Scientist: The target is the mRNA interferase YafO from Pseudomonadaceae, with this sequence: MEDFRRYQASMREDLPDYFGYDAEYGSPREIAGCLEHIHLCIPPRKFPKYKKQFDRKCRKGDPENDVALVYTRGLLEPNRFCILGILVPDAHKQSNNNQLMLYLGRLARQFKYDN

The starting binder is a nanobody, numbered sequentially rather than by an antibody scheme: EVQLVESGGGLVQAGDSLRLSCTASGRSLSTAVVAWFRQAPGKEREFVSVIWWSSGNTDYADSVRGRFSISADSAKNTVYLQMNSLKPEDTAVYYCAVLLSTPVRGTPSGYYTPHWGQGTQVTVSS

Co-folded model of the target and the binder:
């Protein structure tokens, strides 16, 4: 939580070494623009410091180390954030579950419209 | 610099329709998120409707769902809010908020920064 707040408050310049690639989910179409996620190493594991954030990606086929922190931000106040959950294990597989992603998308929209 | 011009407000009677427009100049809206909010006197600003331009996704506040429709015209760089079956409780100043991507180093997503119009008054008499 504290590392996430510092990371976002610094405009992602303060990058914890267990935080990786940060991107939106695009599927299913109904949640496009609503859900963001950060690939995570499970501490004490860390991404190599020489890797740029874009290259810090969890791999399919290694479920124990396939982890994503799912979050959203306010529609009008983009500096307000809400962590919606952590997908572990096999985060890539879980993000292909449309029922789960639609549920997370509903939570995200509730937060966005109120913030 | 993006500049927004809202239009289409007015005084109507309950049951009437109005179409609001929000036209942008200075920037293309092709990757924008465009939302309508409204504020009645003495009340907090409330969400009305949104369109994600790139995906075409739309959403509505429960209070207007089924009566209002949001749409976009790329050729005119304009977003519309069609308001049907208007009620006195829809009386408010309506604001267009245009959310443009602000690039953030090292990420594809970026942050959105809202740009507001001046607002257009909608008054619905009983």
């Amino acid at each position: 939580m504290e590392d996430f707040r510092r990371y976002q408050a610094s405009m992602r310049e303060d990058l914890p070494d267990y935080f990786g690639y940060d991107a939106e989910y695009g599927s299913p179409r109904e949640i496009a623009g609503c859900l963001e996620h950060i690939h995570l190493c499970i501490p004490p594991r860390k991404f190599p410091k020489y890797k740029k954030q874009f290259d810090r990606k969890c791999r399919k086929g290694d479920p124990e180390n396939d982890v994503a922190l799912v979050y959203t931000r306010g529609l009008l106040e983009p500096n307000r954030f809400c962590i919606l959950g952590i997908l572990v294990p096999d985060a890539h597989k879980q993000s292909n579950n449309n029922q789960l992603m639609l549920y997370l998308g509903r939570l995200a929209r509730q937060f966005k419209y109120d913030n | 610099e993006v500049q927004l011009v809202e239009s289409g407000g007015g005084l109507v009677q309950a049951g009437d329709s109005l179409r609001l427009s929000c036209t942008a100049s200075g920037r293309s809206l092709s990757t924008a998120v465009v939302a309508w909010f409204r504020q009645a006197p003495g009340k907090e600003r409330e969400f009305v409707s949104v369109i994600w331009w790139s995906s075409g996704n739309t959403d509505y506040a429960d209070s207007v769902r089924g009566r209002f429709s949001i749409s976009a015209d790329s050729a005119k760089n304009t977003v519309y809010l069609q308001m049907n079956s208007l009620k006195p409780e829809d009386t408010a100043v309506y604001y267009c908020a245009v959310l443009l991507s602000t690039p953030v180093r090292g990420t594809p997503s970026g942050y959105y920064t809202p740009h507001w119009g001046q607002g257009t008054q909608v008054t619905v008499s009983s």

Where does it sit?

Colleague: Across helices, strands and loops. Its CDR2 loop meets target Arg29, Arg109 and Tyr113, its framework covers target Leu75 and Leu76, and CDR3 reaches target Arg12 and Tyr21. All structures and binding effects here are computed, not measured.

Scientist: Take methionine in place of Asp59, which contacts target Arg109 and Tyr113, and tyrosine in place of Val104, which rests against target Arg12. Is it true that binding stays about equal?

Colleague: False; predicted binding is far worse, with no reliable pose. Losing Asp59's salt bridge and hydrogen bond could explain it, though either mutation may be responsible.

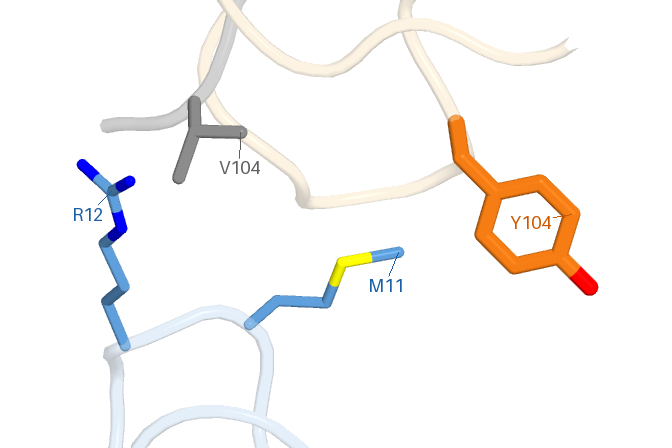
Tyrosine (orange) in place of Val104 (gray), overlaid on the baseline pose beside target Met11 and Arg12 (blue). The close-ups each come from a single predicted structure, whose polar contacts are dashed; only those that persist from model to model count as bonds in the text.

Scientist: How does recognition change with serine in place of that same Asp59, plus leucine in place of Arg105, which pairs with target Glu13?

Colleague: It worsens sharply in the prediction, and the placement is uncertain. Removing two salt bridges at once is the likely cost.

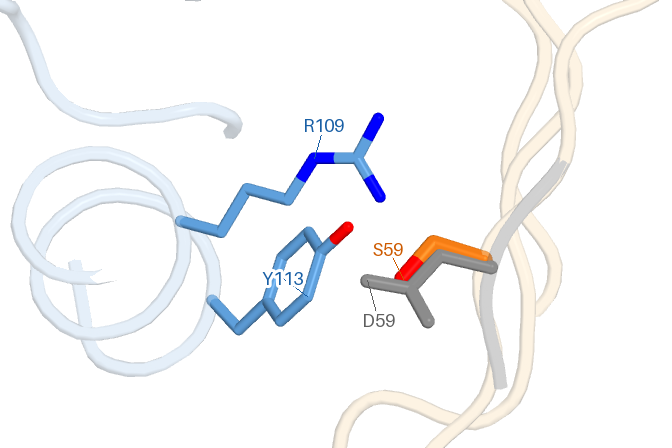
Serine in place of Asp59, overlaid on the baseline pose beside target Arg109 and Tyr113.

Scientist: Binder Trp52 lies on target Gly33 and Cys34, and binder Tyr111 on target Met11 and Arg73. Does tyrosine in place of Trp52, with phenylalanine in place of Tyr111, weaken the interaction?

Colleague: Yes, the modelled interaction weakens, and no dependable pose emerges. Both remain aromatic, but tryptophan's broad face or the lost hydroxyl may matter.

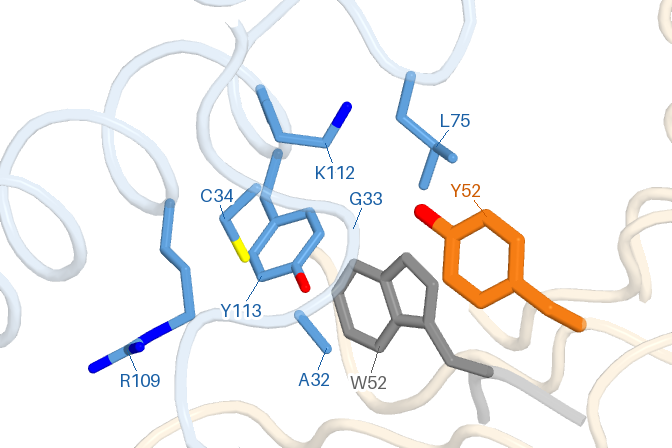
Tyrosine in place of Trp52, with target Gly33, Cys34 and Tyr113.

Scientist: Is the binder stronger with tyrosine in place of both Ser55 and Gly106? The serine's backbone hydrogen-bonds to target Arg29, while the glycine grazes target Gln53 and Phe54.

Colleague: No, it is predicted to bind about as well, so the baseline stays. Tyr55 keeps that bond, adds one to target Glu24 and covers target Ala32 and Gly33. Tyr106 only brushes target Arg12, and CDR3 loses contacts with that residue and target Tyr21, perhaps cancelling the gains.

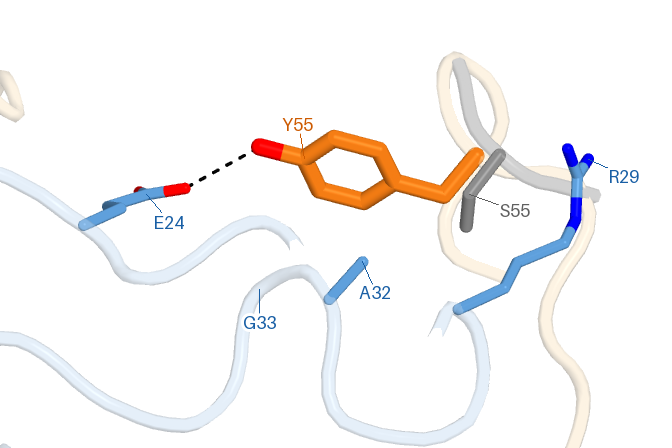
Tyrosine in place of Ser55, with target Glu24, Arg29, Ala32 and Gly33.

Scientist: Consider phenylalanine in place of Ser109, which hydrogen-bonds to target Glu24's backbone, and tryptophan in place of Tyr111, beside target Met11. Binding is comparable: true or false?

Colleague: False; computed binding is much worse, without a trustworthy pose. Two larger side chains may crowd this part of CDR3.

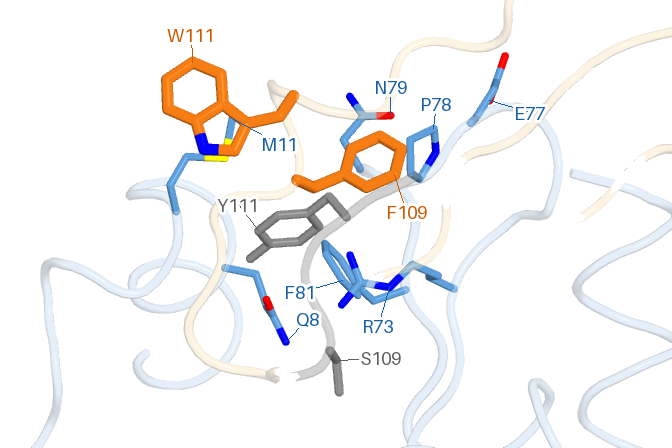
Phenylalanine and tryptophan in place of Ser109 and Tyr111, overlaid on the baseline pose near target Met11 and Arg73.

Scientist: What happens to recognition with arginine in place of Ser109, plus isoleucine in place of Thr58, which skims target Arg109?

Colleague: Predicted recognition is essentially unchanged, and neither is kept. Ile58 makes no lasting contact. The new arginine forms salt bridges with target Asp22 and Glu36 but sits near target Arg12 and Arg73. Repulsion and lost CDR3 contacts probably offset the bridges.

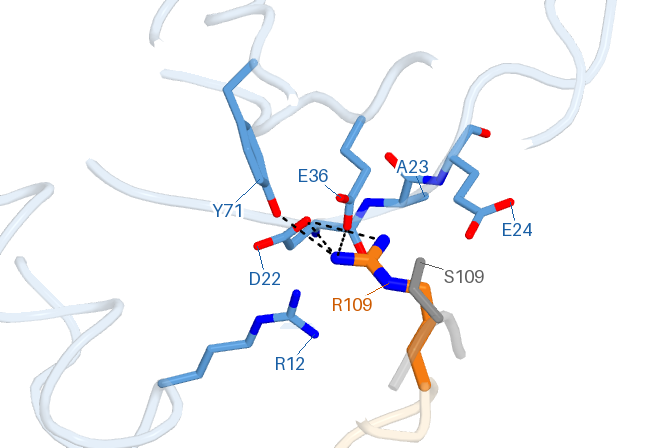
Arginine in place of Ser109, with target Arg12, Asp22 and Glu36.

Scientist: Does binding weaken with glycine in place of Pro108, which leans on target Tyr21, and asparagine in place of Tyr111, against target Met11 and Arg73?

Colleague: No, the predicted interaction tightens, making this the baseline. Gly108's backbone hydrogen-bonds to target Tyr21 and Asp22, and Asn111 still touches target Met11. Binder Gly106 and Gly110 gain backbone bonds to target Phe54 and Arg12, although binder Arg105 loses its salt bridge. Smaller residues plausibly let the loop settle closer.

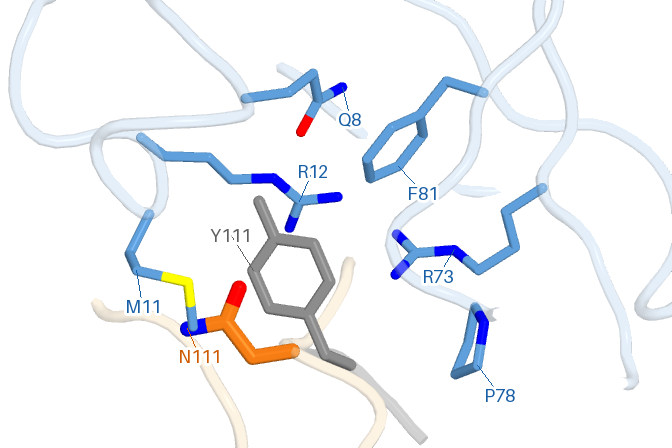
Asparagine in place of Tyr111, with target Met11, Arg12 and Arg73.

Scientist: Is binding stronger with alanine in place of Val50, which touches target Leu75 and Tyr113, and phenylalanine in place of Asp59, the partner of target Arg109?

Colleague: No, it is predicted to be far weaker, with no settled pose. Every design replacing Asp59 has suffered, suggesting its carboxylate matters, though each carries a second mutation.

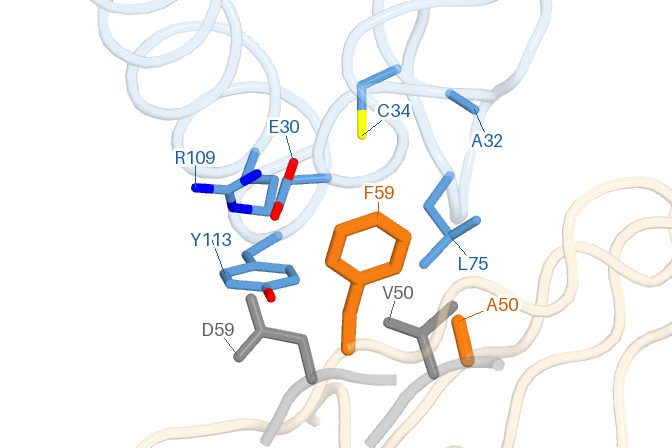
Alanine and phenylalanine in place of Val50 and Asp59, with target Leu75, Arg109 and Tyr113.

Scientist: Put aspartate in place of both Ser54, which has no stable contact, and Pro114, which meets target Pro78. Is it true that this matches the baseline?

Colleague: False; modelled binding is far poorer and the pose unreliable. Asp114 might be repelled by nearby target Glu77.

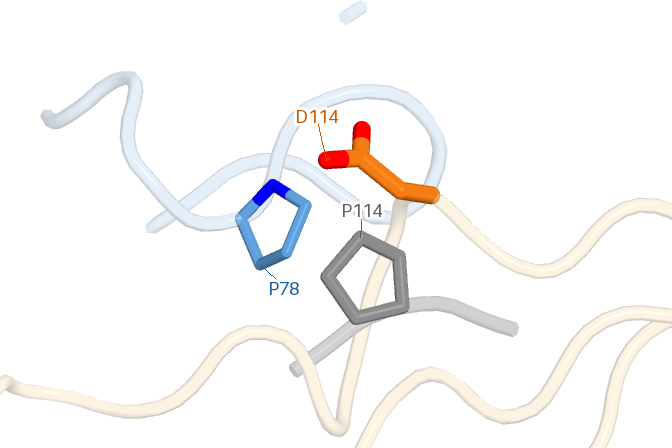
Aspartate in place of Pro114, overlaid on the baseline pose beside target Pro78.

Scientist: How is recognition altered by alanine in place of Asn57, which bonds to target Arg29's backbone, and threonine in place of Gly108, which bonds to target Tyr21 and Asp22?

Colleague: It is expected to worsen greatly, with no clear placement. Alanine lacks the bonding amide, and branched threonine may hinder the loop's close approach.

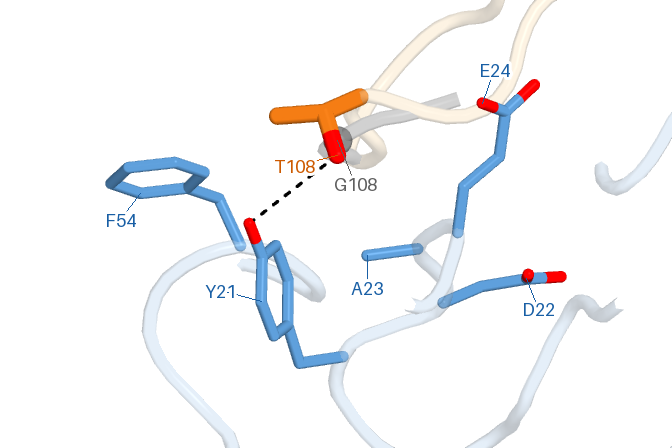
Threonine in place of Gly108, with target Tyr21, Asp22 and Phe54.

Scientist: Does leucine in place of Thr107, with arginine in place of Gly108, weaken binding? Both old residues contact target Asp22.

Colleague: Yes, severely, in the prediction. The binder shifts, both new residues merely graze target Met11, and binder Trp52 loses several contacts. Disturbing CDR3 seems to unsettle CDR2 too.

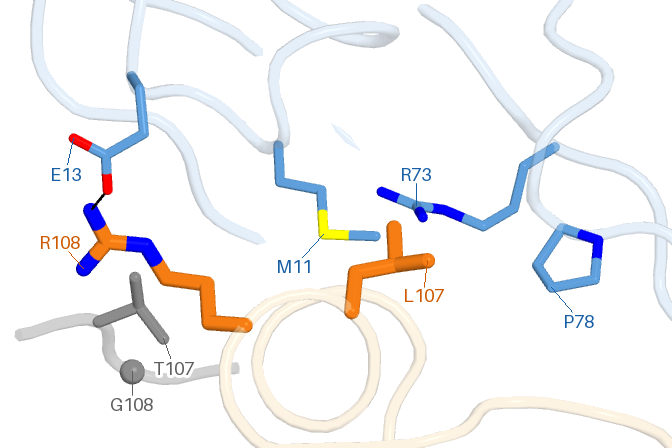
Leucine and arginine in place of Thr107 and Gly108 near target Met11 and Arg73, with the baseline overlaid on the new pose.

Scientist: Do we get a stronger binder from alanine in place of Leu99, which contacts target Leu75 and Pro78, together with threonine in place of Gly108?

Colleague: No, a much weaker one is predicted. In a shifted pose, Ala99 touches target Leu76, while Thr108 loses glycine's bonds to target Tyr21 and Asp22. Again, position 108 apparently has little room for a side chain.

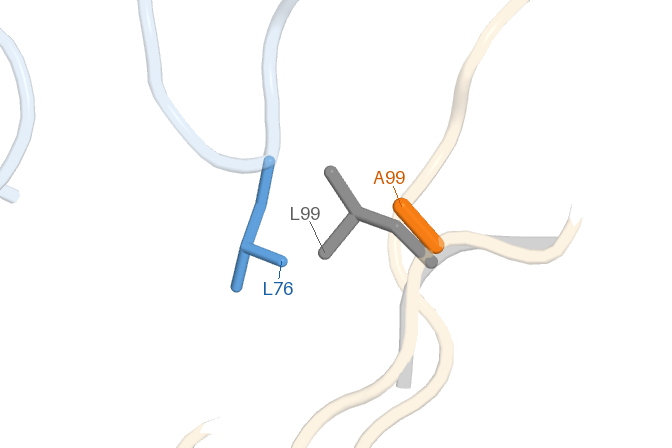
Alanine in place of Leu99 near target Leu76, with the baseline overlaid on the new pose.

Scientist: Take arginine in place of the non-contacting Ser54, and aspartate in place of Gly106, which bonds backbone to backbone with target Phe54. Binding holds level: true or false?

Colleague: False; computed binding falls steeply. The pose moves, neither new residue holds a contact, and binder Trp52 leaves target Gly33. The contacts don't reveal which mutation causes this.

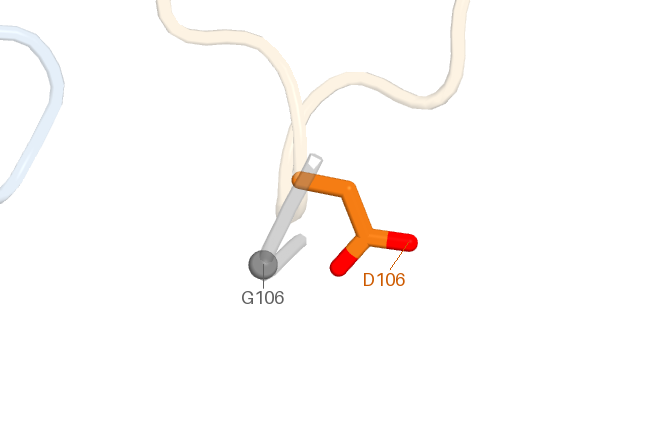
Aspartate in place of Gly106, with the baseline overlaid on the new pose and no target residue close enough to draw.

Scientist: How does recognition respond to tyrosine in place of Leu99, on target Leu75 and Pro78, and glutamine in place of Gly106, at target Phe54?

Colleague: Predicted recognition improves, and both join the baseline. Tyr99 rests on target Leu75 and hydrogen-bonds to its backbone. Gln106 keeps the backbone bond, adds another bond to target Phe54 and lies along target Lys52 to Phe54. Either could help by combining packing with hydrogen bonding.

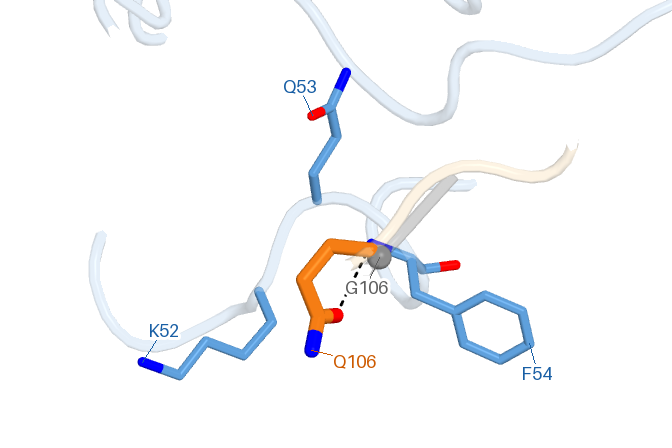
Glutamine in place of Gly106, with target Lys52, Gln53 and Phe54.

Scientist: Is the interaction weakened by phenylalanine in place of that Tyr99, plus aspartate in place of Asn111, now only brushing target Met11 and Arg73?

Colleague: Yes, modelled binding drops sharply, leaving no credible pose. Phenylalanine lacks the hydroxyl, but so does the earlier leucine, so I suspect the new charge at 111.

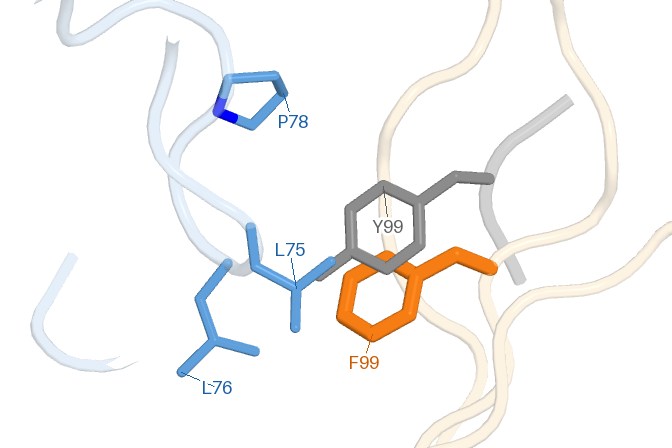
Phenylalanine in place of Tyr99, with target Leu75, Leu76 and Pro78.

Scientist: Is the design stronger with methionine in place of both Tyr99 and Tyr112, which hydrogen-bond to target Leu75 and Glu24 respectively?

Colleague: No, it is predicted to be far weaker. Met99 touches target Leu75 and Met112 target Pro78, but both hydrogen bonds vanish. Flexible nonpolar chains apparently don't compensate.

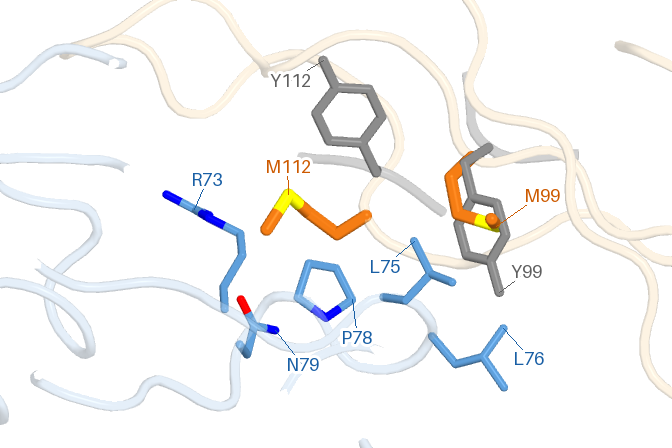
Methionine in place of Tyr99 and Tyr112 near target Leu75 and Pro78, with the baseline overlaid on the new pose.

Scientist: Does binding weaken with leucine in place of Tyr99, bonded to target Leu75, and arginine in place of Pro114, against target Pro78?

Colleague: No, the predicted interaction tightens, and both are kept. Leu99 still contacts target Leu75. Arg114 retains the contact with target Pro78, bonds to target Leu76's backbone and forms a salt bridge with target Glu77. That charge pairing probably drives the gain, consistent with aspartate's poor showing here, though no design isolates it.

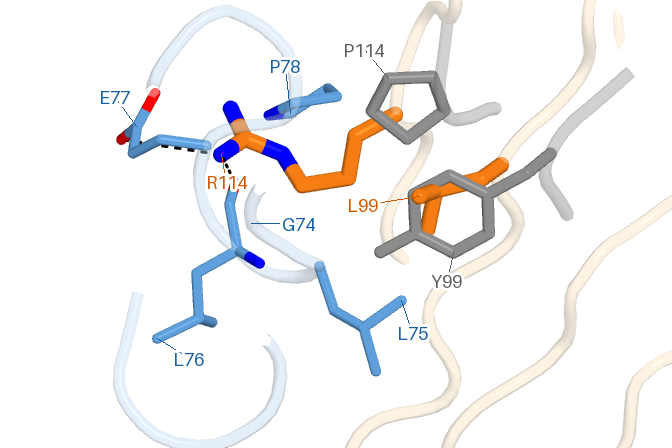
Leucine and arginine in place of Tyr99 and Pro114, with target Leu75 to Pro78.

Scientist: Which design is best overall?

Colleague: That one, carrying Gln106, Gly108, Asn111 and Arg114. It has a confidently modelled interface and is predicted to bind far better than the start: EVQLVESGGGLVQAGDSLRLSCTASGRSLSTAVVAWFRQAPGKEREFVSVIWWSSGNTDYADSVRGRFSISADSAKNTVYLQMNSLKPEDTAVYYCAVLLSTPVRQTGSGNYTRHWGQGTQVTVSS

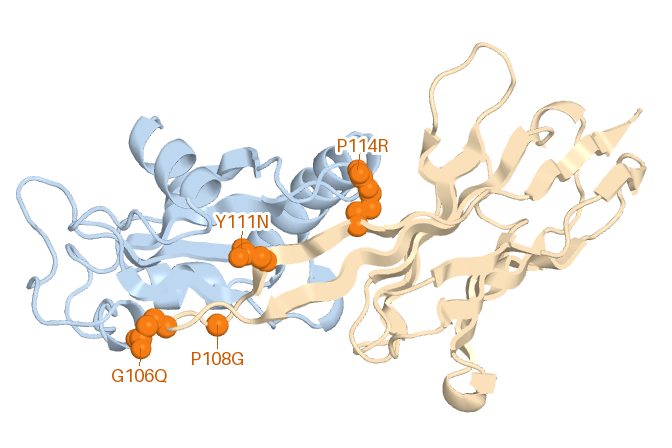
The final complex, with the target pale blue, the binder pale orange and side chains differing from the start as orange spheres.

Scientist: So what does this target want from a binder?

Colleague: The mutations come in pairs, so individual roles are inferred. The predictions favor hydrophobic cover for target Leu75, Leu76 and Tyr113, supplied by binder Phe37, Phe47, Val50, Trp116 and leucine or tyrosine at 99. In CDR2, they favor Trp52 over target Gly33, Asn57 bonding to target Arg29, and Asp59 opposite target Arg109.

In CDR3, they favor glycine at 108 for backbone bonding, neutral amides at 106 and 111, tyrosine at 112 reaching target Glu24, and arginine at 114 beside target Glu77. They argue against replacing Asp59, putting threonine or arginine at 108, or placing aspartate at 106, 111 or 114. Extra contacts bring little predicted benefit when they come at the expense of CDR3's fit.